# Side-chain changes in a minibinder against FlbT

This site on the bacterial flagellum biosynthesis protein FlbT poses a problem of mixed chemistry. Leucine, alanine and phenylalanine lie among polar and charged groups on a helical surface, next to a glycine-rich loop. A binder has to cover the nonpolar parts without burying polar groups that lack a partner.

The structures and binding effects described here were all computed, and none was measured.

Target sequence: MPLSLTLRPNERLVVNGCAIRNSNRRHTILIESRADVVRSSDLLEESSANTPVTRVYFKIQTALIYAKMRDDLVPLIQRGLAELATVFGGASLSAIFEAANYVSQANYYMALAELRPVIEHEAKLLEKIAHKTGEDAGSIPSEAAGIAAE

Starting binder, 79 residues: ETFGATLLRYLMKIYRMKLNGASAEELRAFLEANRSKMSREIQRRLARFIDRVASGAFADEARRRGFRYSPETNAFIDQ

Structure prediction before any mutation:
């Protein structure tokens, strides 16, 4: 099926490793063939890949953009997803497994989409932990990475 | 097949069995039937996963749709 993309003025995207920047006007384009697409809003900067989930996300993003690196990255991605699956639960666990299925199908675009809610979940947990630590530094135990859900 | 791929494959199978109503006994029997196909490290990780799944209420139908509410609960269950 064609992918319809409405691009904001000056929005950037990557298509099959080709960087594209929209003009100063909003446009809608149709990508009529299969393509490895990522919007700029979904790109994670390498400096921001500093948590367990964001590190896996960044590897998947790299595999999406640079097809020649996939043979090296896919085993690392699968190991990272497996490790996340042993410490996350609930909706995050389901999303991690869906991402793993997409990686096995070489559908890195959808794998990234599945992990975005997991990143948001992780960020809220880390923000909450940092807030507690800053308010009560001497009495709060160190926190581990994400925890299984019900 | 790599360590990560093997572990993921078995984790996903066990999870699907649980969602389809498998008992703790059935999940443990699955691990026992397959121990020879995996490293001891993978066996330990799968046993822990089965224990987590068996010991508490596991995700209902809403969790299959992705999480929408309870990120804090995920952080504090498996300390």
């Amino acid at each position: 099926m064609p992918l319809s993309l409405t691009l904001r003025p000056n929005e950037r995207l990557v298509v099959n490793g080709c960087a594209i920047r929209n003009s100063n006007r909003r446009h809608t384009i149709l990508i009529e063939s299969r393509a490895d697409v990522v919007r700029s809003s979904d790109l994670l900067e390498e400096s921001s890949a500093n948590t367990p989930v964001t590190r896996v996300y960044f590897k998947i993003q790299t595999a999406l953009i640079y097809a020649k690196m996939r043979d090296d990255l896919v085993p690392l991605i699968q190991r990272g997803l497996a490790e996340l699956a042993t410490v996350f639960g609930g909706a995050s666990l389901s999303a991690i497994f869906e991402a793993a299925n997409y990686v096995s199908q070489a559908n890195y675009y959808m794998a990234l989409a599945e992990l975005r809610p997991v990143i948001e979940h992780e960020a809220k947990l880390l923000e909450k932990i940092a807030h507690k630590t800053g308010e009560d530094a001497g009495s709060i135990p160190s926190e581990a990475a994400g925890i299984a859900a019900e | 097949e790599t360590f990560g791929a093997t572990l993921l494959r078995y984790l996903m199978k066990i999870y699907r069995m649980k969602l389809n109503g498998a008992s703790a006994e059935e999940l443990r029997a699955f691990l026992e039937a397959n121990r020879s196909k995996m490293s001891r490290e993978i066996q330990r990780r799968l046993a822990r996963f089965i224990d987590r799944v068996a010991s508490g209420a596991f995700a209902d139908e809403a969790r299959r749709r992705g999480f929408r509410y309870s990120p804090e609960t995920n952080a504090f269950i498996d300390q």

Each candidate was made from the working design, the best one up to that point, and compared with it.

## Phe3Asp/Ala75Ile

Binder Phe3, in helix 1, rested against target Arg79, while the binder's Ala75, in helix 5, had no steady partner on FlbT. Following Phe3Asp/Ala75Ile, the binder was predicted to bind more weakly. No reliable pose emerged, and the pair was dropped. Losing the ring against the arginine may have mattered, but neither mutation was tested alone.

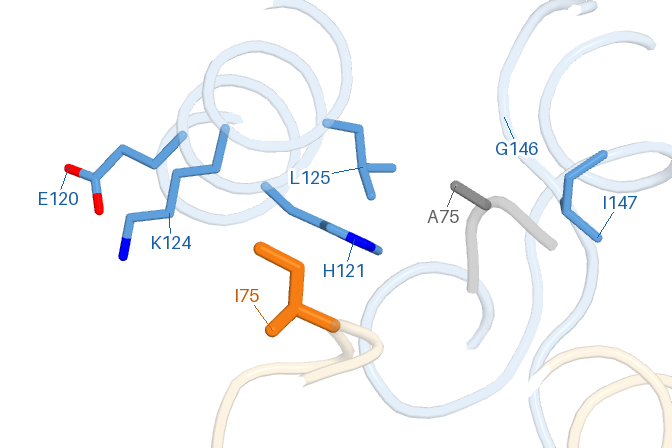
Ala75Ile laid onto the earlier pose near target Glu120, His121, Lys124 and Leu125, with the old side chain gray, the new one orange and target residues blue. Here and below, any dashes link polar atoms that lie close in one sampled model; the discussion ignores those that don't recur across predictions.

## Tyr15Phe

Binder Tyr15, in helix 1, lay against target Leu93 and Phe97 and hydrogen-bonded to Ser94. Following Tyr15Phe, the modelled complex was less stable. The candidate could not be placed with confidence, suggesting that the hydroxyl helped to seat this version of the binder. Tyrosine stayed.

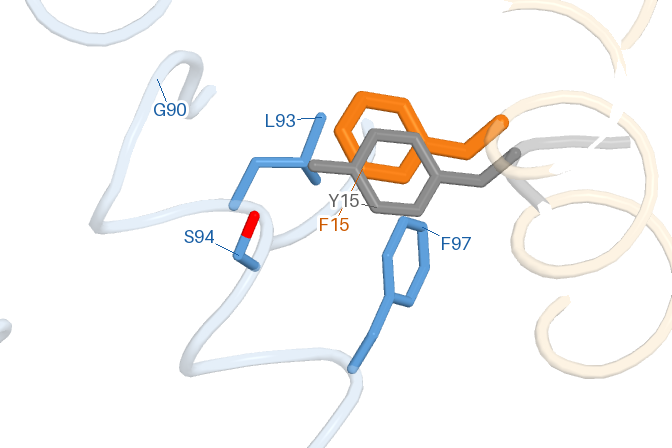
Tyr15Phe with target Gly90, Leu93, Ser94 and Phe97.

## Phe49Trp

In helix 3, binder Phe49 touched target Leu93. Introduced into the binder, Phe49Trp gave a predicted affinity that was severely compromised. There was no dependable pose, and the mutation was discarded. The larger indole may not have fitted the space available to a phenyl ring.

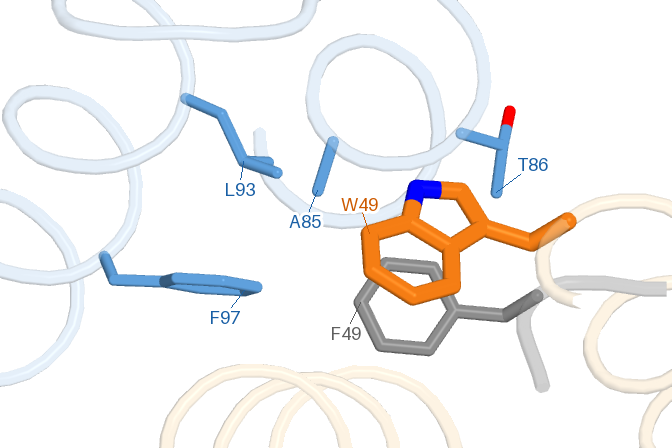
Phe49Trp with target Ala85, Thr86, Leu93 and Phe97.

## Arg45Ile/Tyr69Phe

Binder Arg45, in helix 3, held its positive charge near target Arg79, and binder Tyr69, in a loop, made no steady contact. Following Arg45Ile/Tyr69Phe, the binder was predicted to bind more strongly. The pose shifted, with Ile45 grazing target Thr86 and binder Phe69 still unengaged. Relief of charge repulsion was a plausible cause, although the two mutations were not separated. Both entered the working design.

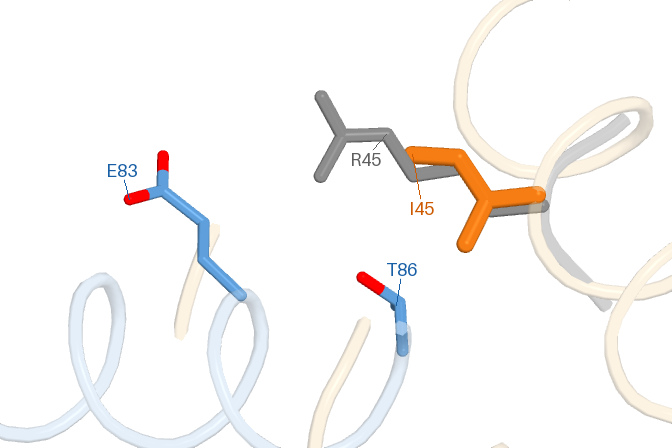
Arg45Ile with target Glu83 and Thr86.

## Leu8Met/Met12Ile

Binder Leu8, in helix 1, nestled among target Gln78, Leu81, Ala82, Phe97 and Ala100. One turn along, binder Met12 also met that phenylalanine. Following Leu8Met/Met12Ile, the computed complex was far less stable. It had no trustworthy pose and was set aside. Both replacements were hydrophobic, so shape was the likelier problem: methionine is longer and more flexible than leucine, and isoleucine branches next to the backbone.

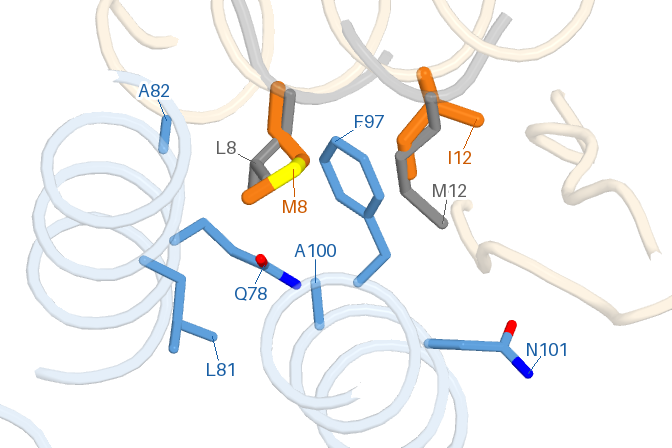
Leu8Met/Met12Ile with target Gln78, Leu81, Ala82, Phe97, Ala100 and Asn101.

## Tyr15Phe/Phe30Tyr

Binder Tyr15 still touched target Leu93 and Phe97 and bonded to Ser94, while binder Phe30, in helix 2, had no lasting contact. Introduced together, Tyr15Phe/Phe30Tyr gave a predicted affinity that was compromised. Phe15 retained only target Phe97, and binder Tyr30 gained no partner. The lost hydrogen bond and leucine contact could explain this, though an effect of Tyr30 was not excluded. Neither mutation was kept.

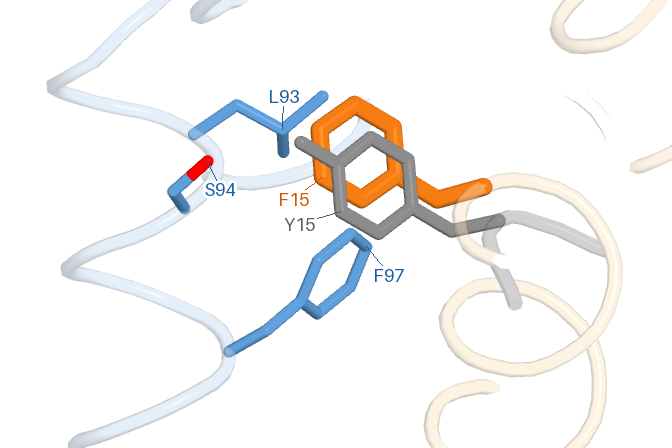
Tyr15Phe with target Leu93, Ser94 and Phe97.

## Phe58Trp

Binder Phe58, in helix 4, leaned on target Gly89 and Leu93. Following Phe58Trp, the binder was expected to bind about as strongly as before. The pose shifted, and the tryptophan only brushed target Gly90, which suggested that close aromatic packing here contributed little. The working design was unchanged.

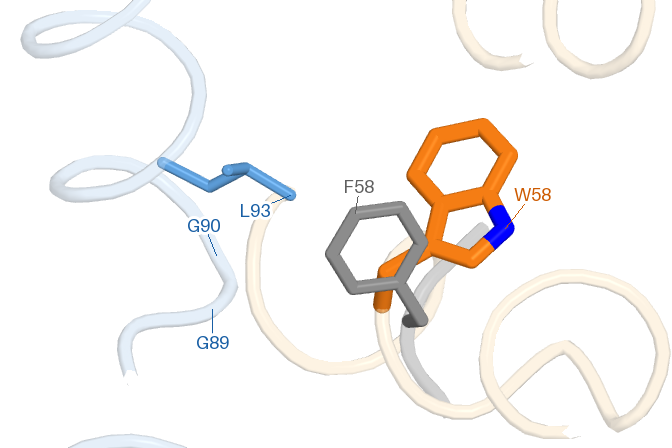
Phe58Trp with target Gly89, Gly90 and Leu93.

## Phe49Ile

In the working design, binder Phe49 reached both Leu93 and Phe97 of the target. Following Phe49Ile, the modelled complex was much less stable. No convincing pose was found, and phenylalanine stayed. Since the larger tryptophan had also fared badly, this position probably needed the size and flat shape of a phenyl ring, either for the interface or for the binder's own fold.

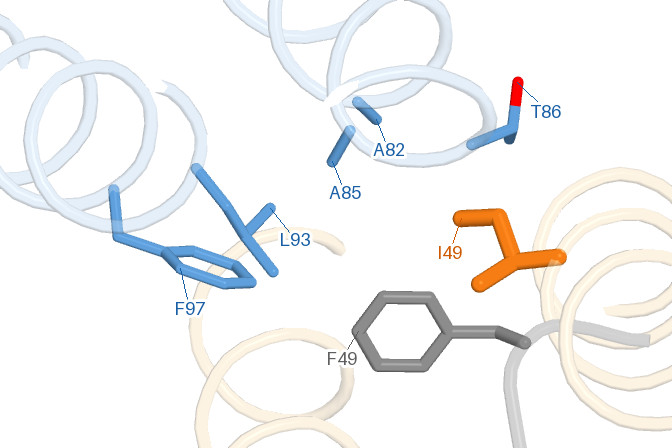
Phe49Ile with target Ala82, Ala85, Thr86, Leu93 and Phe97.

## Phe58Asp

The ring of binder Phe58 sat where the target's loop meets a helix, against Gly89 and Leu93. Introduced into the binder, Phe58Asp gave a computed affinity that was improved. The pose shifted and Asp58 made no steady contact, so its contacts did not explain the gain. A small polar residue may have let the binder settle in a way that neither aromatic ring allowed. Asp58 was carried forward.

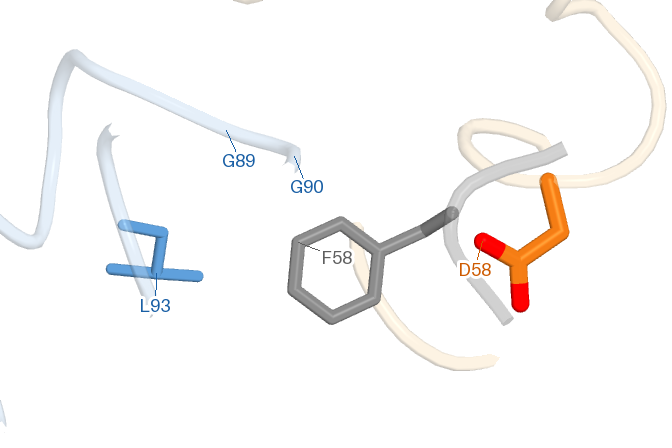
Phe58Asp with target Gly89, Gly90 and Leu93.

## Tyr15Phe

With Asp58 in the binder, Tyr15 still contacted target Leu93 and Phe97 and hydrogen-bonded to Ser94. Following Tyr15Phe, this binder was predicted to bind far more strongly, and it became the working design.

Phe15 kept both nonpolar partners as the pose shifted. Binder Asp58 now met target Leu93, binder Arg65 reached target Ala91, and the backbone of binder Arg68 bonded to target Asn101. In exchange, binder Leu8, Leu11 and Phe49 lost touch with target Ala100, Phe97 and Leu93, respectively.

The same mutation had been unfavorable in the starting design and when paired with Phe30Tyr. The hydroxyl may have supported the earlier arrangement while restraining a better one that the accumulated mutations made accessible.

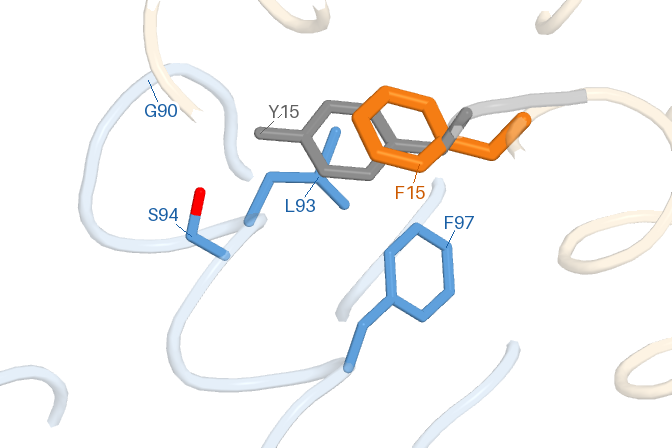
Tyr15Phe with target Gly90, Leu93, Ser94 and Phe97.

## Phe67Leu

Binder Phe67, in a loop, lay across target Phe97 and Glu98. Following Phe67Leu, the modelled complex was about equally stable. Leucine kept both partners, so aromaticity seemed unnecessary. Binder Leu8 and Met12 gained target Ala100, and binder Phe49 gained target Phe97. Perhaps offsetting this, binder Ser70 lost its packing against target Asn101, and binder Glu72 its hydrogen bond to target Gln105. Phe67 was retained.

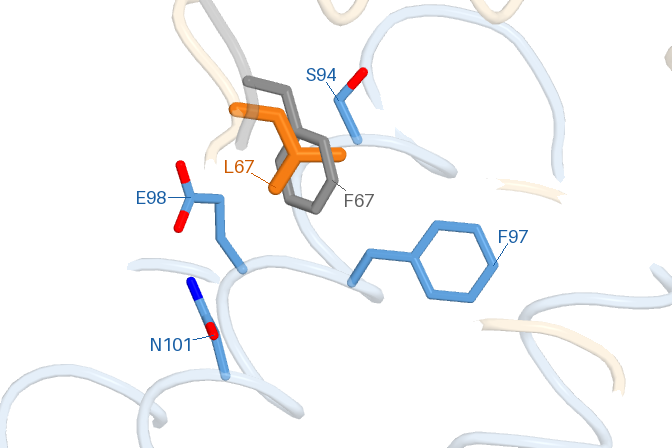
Phe67Leu with target Ser94, Phe97, Glu98 and Asn101.

## Glu72Ala/Asn74Leu

In helix 5, binder Glu72 touched target Ser104 and Gln105, hydrogen-bonding to the latter, while binder Asn74 had no steady partner. Introduced together, Glu72Ala/Asn74Leu gave a predicted affinity that was compromised. Ala72 only skimmed the glutamate's former partners, and Leu74 found none.

Binder Phe49 gained target Phe97, but binder Asp58 and Phe69 parted from target Gly89 and Phe97, respectively, and binder Ser70 lost a hydrogen bond to target Asn101. Shortening the glutamate may have loosened this edge, though its effect was not isolated. The pair was dropped.

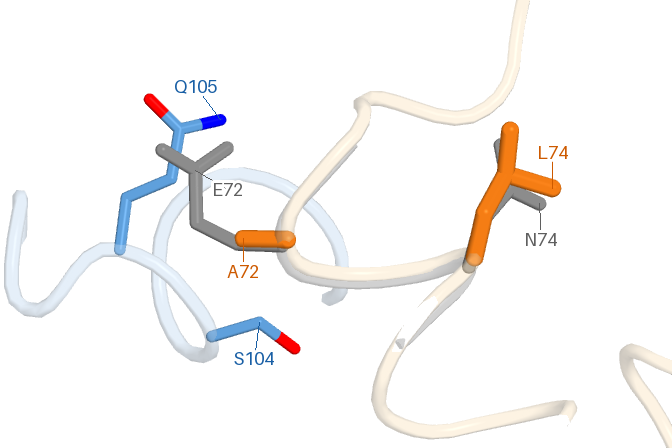
Glu72Ala/Asn74Leu with target Ser104 and Gln105.

## Ile45Val

Binder Ile45, in helix 3, made only glancing contact with target Thr86. Following Ile45Val, the binder was predicted to bind about as strongly as before. Valine sat more fully against the threonine, and binder Phe49 picked up target Phe97. Either neutral side chain would avoid repelling target Arg79, which may explain their similarity. Isoleucine stayed.

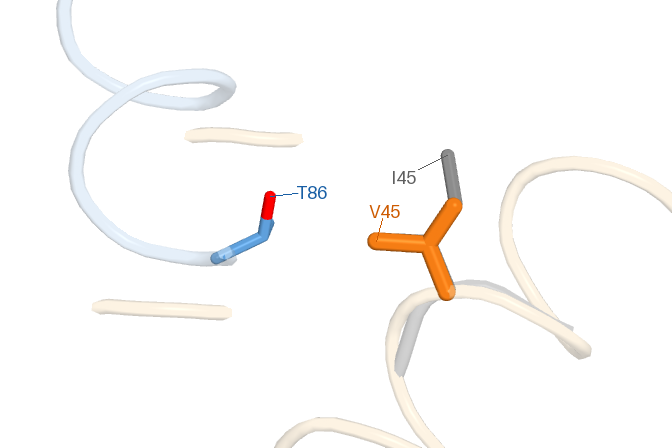
Ile45Val with target Thr86.

## Arg52Met/Thr73Lys

Binder Arg52, in helix 3, hydrogen-bonded to the backbone of target Ala85, Thr86 and Phe88. Binder Thr73, in helix 5, bonded to target Asn101 and Ser104. Following Arg52Met/Thr73Lys, the computed complex was far less stable. It lacked a reliable pose and was discarded. Methionine cannot donate hydrogen bonds to backbone carbonyls as arginine's side chain does, and lysine is a poor match for threonine's short reach, so either mutation could have been responsible.

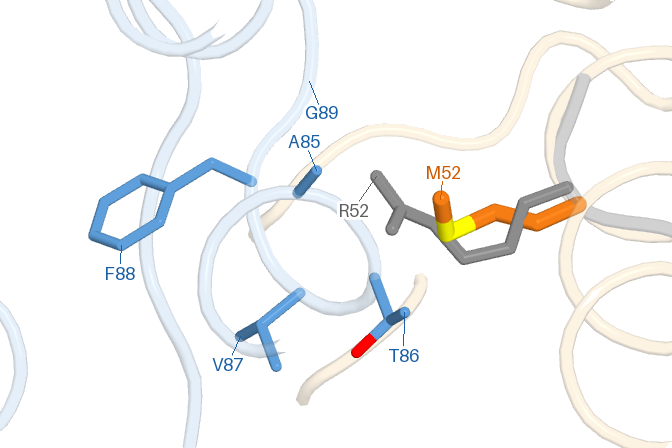
Arg52Met with target Ala85, Thr86, Val87, Phe88 and Gly89.

## Glu61Phe/Phe67Tyr

Binder Glu61, in helix 4, rested on target Gly90, and the binder's loop residue Phe67 covered target Phe97 and Glu98. Introduced together, Glu61Phe/Phe67Tyr gave a predicted affinity that was greatly compromised. The binder adopted a different pose, with Phe61 against target Val87 and their backbones hydrogen-bonded, while binder Tyr67 scarcely reached target Ile129. Added bulk at either position may have disfavored the previous arrangement. Neither mutation was kept.

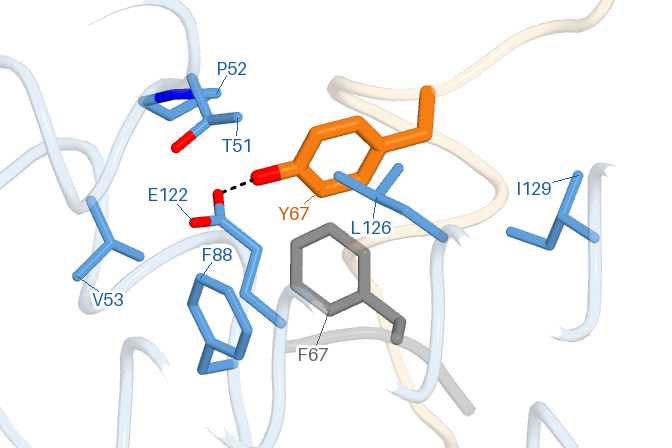
Phe67Tyr, with the old binder laid onto the new pose, near target Phe88, Glu122, Leu126 and Ile129.

## Phe15Ile

From helix 1, binder Phe15 pressed against target Leu93 and Phe97. Following Phe15Ile, the binder was predicted to bind far more weakly. No pose could be assigned with confidence, and phenylalanine stayed. The shorter, branched isoleucine probably could not replace the flat ring that both tyrosine and phenylalanine supplied.

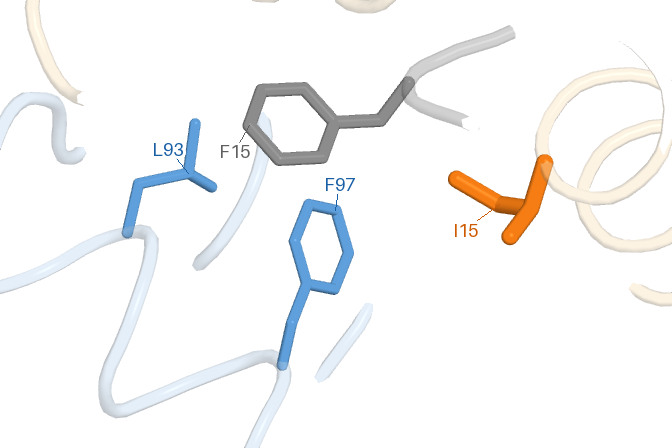
Phe15Ile laid onto the earlier pose, with target Leu93 and Phe97.

## The final design and what the site favors

The best design carried Tyr15Phe/Arg45Ile/Phe58Asp/Tyr69Phe. Its predicted binding was far better than that of the start, and its interface was modelled with confidence.

Final sequence: ETFGATLLRYLMKIFRMKLNGASAEELRAFLEANRSKMSREIQRILARFIDRVASGADADEARRRGFRFSPETNAFIDQ

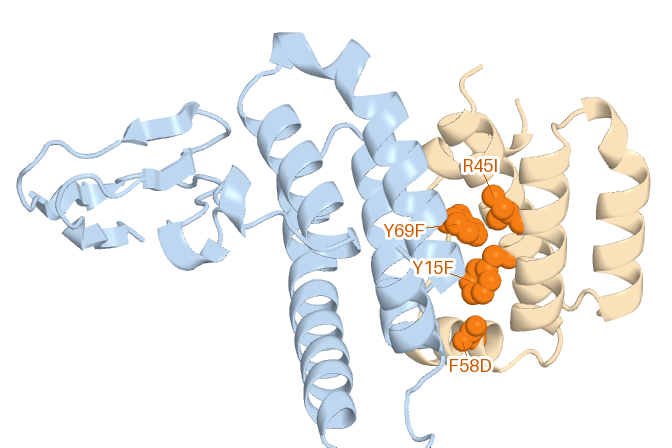
The whole final complex, with the target pale blue, the binder pale orange and side chains that differ from the start as orange spheres.

The predictions favored a nonpolar face on binder helix 1. Its Phe3, Leu7, Leu8 and Leu11 covered the target helix around Arg79 and Ala82, while binder Met12 and Phe15 met target Phe97. Binder position 15 called for an aromatic ring, with phenylalanine preferred to tyrosine only once the other retained mutations were present. Position 49 favored phenylalanine in the earlier designs, although it had no steady target contact in the final pose. Position 67 accepted phenylalanine or leucine.

Around this patch, the models favored keeping the hydrogen bonds from binder Arg52 to the target backbone at Ala85, Thr86 and Phe88, and those linking binder Ser70, Glu72 and Thr73 to the target's Asn101, Ser104 and Gln105 region. They also favored neutral isoleucine or valine at binder position 45, and aspartate at 58, which ultimately bonded to the backbone of target Gly90. They argued against a positive charge near target Arg79, against removing the polar contacts at the rim, and against assuming that one hydrophobic side chain can stand in for another of a different shape.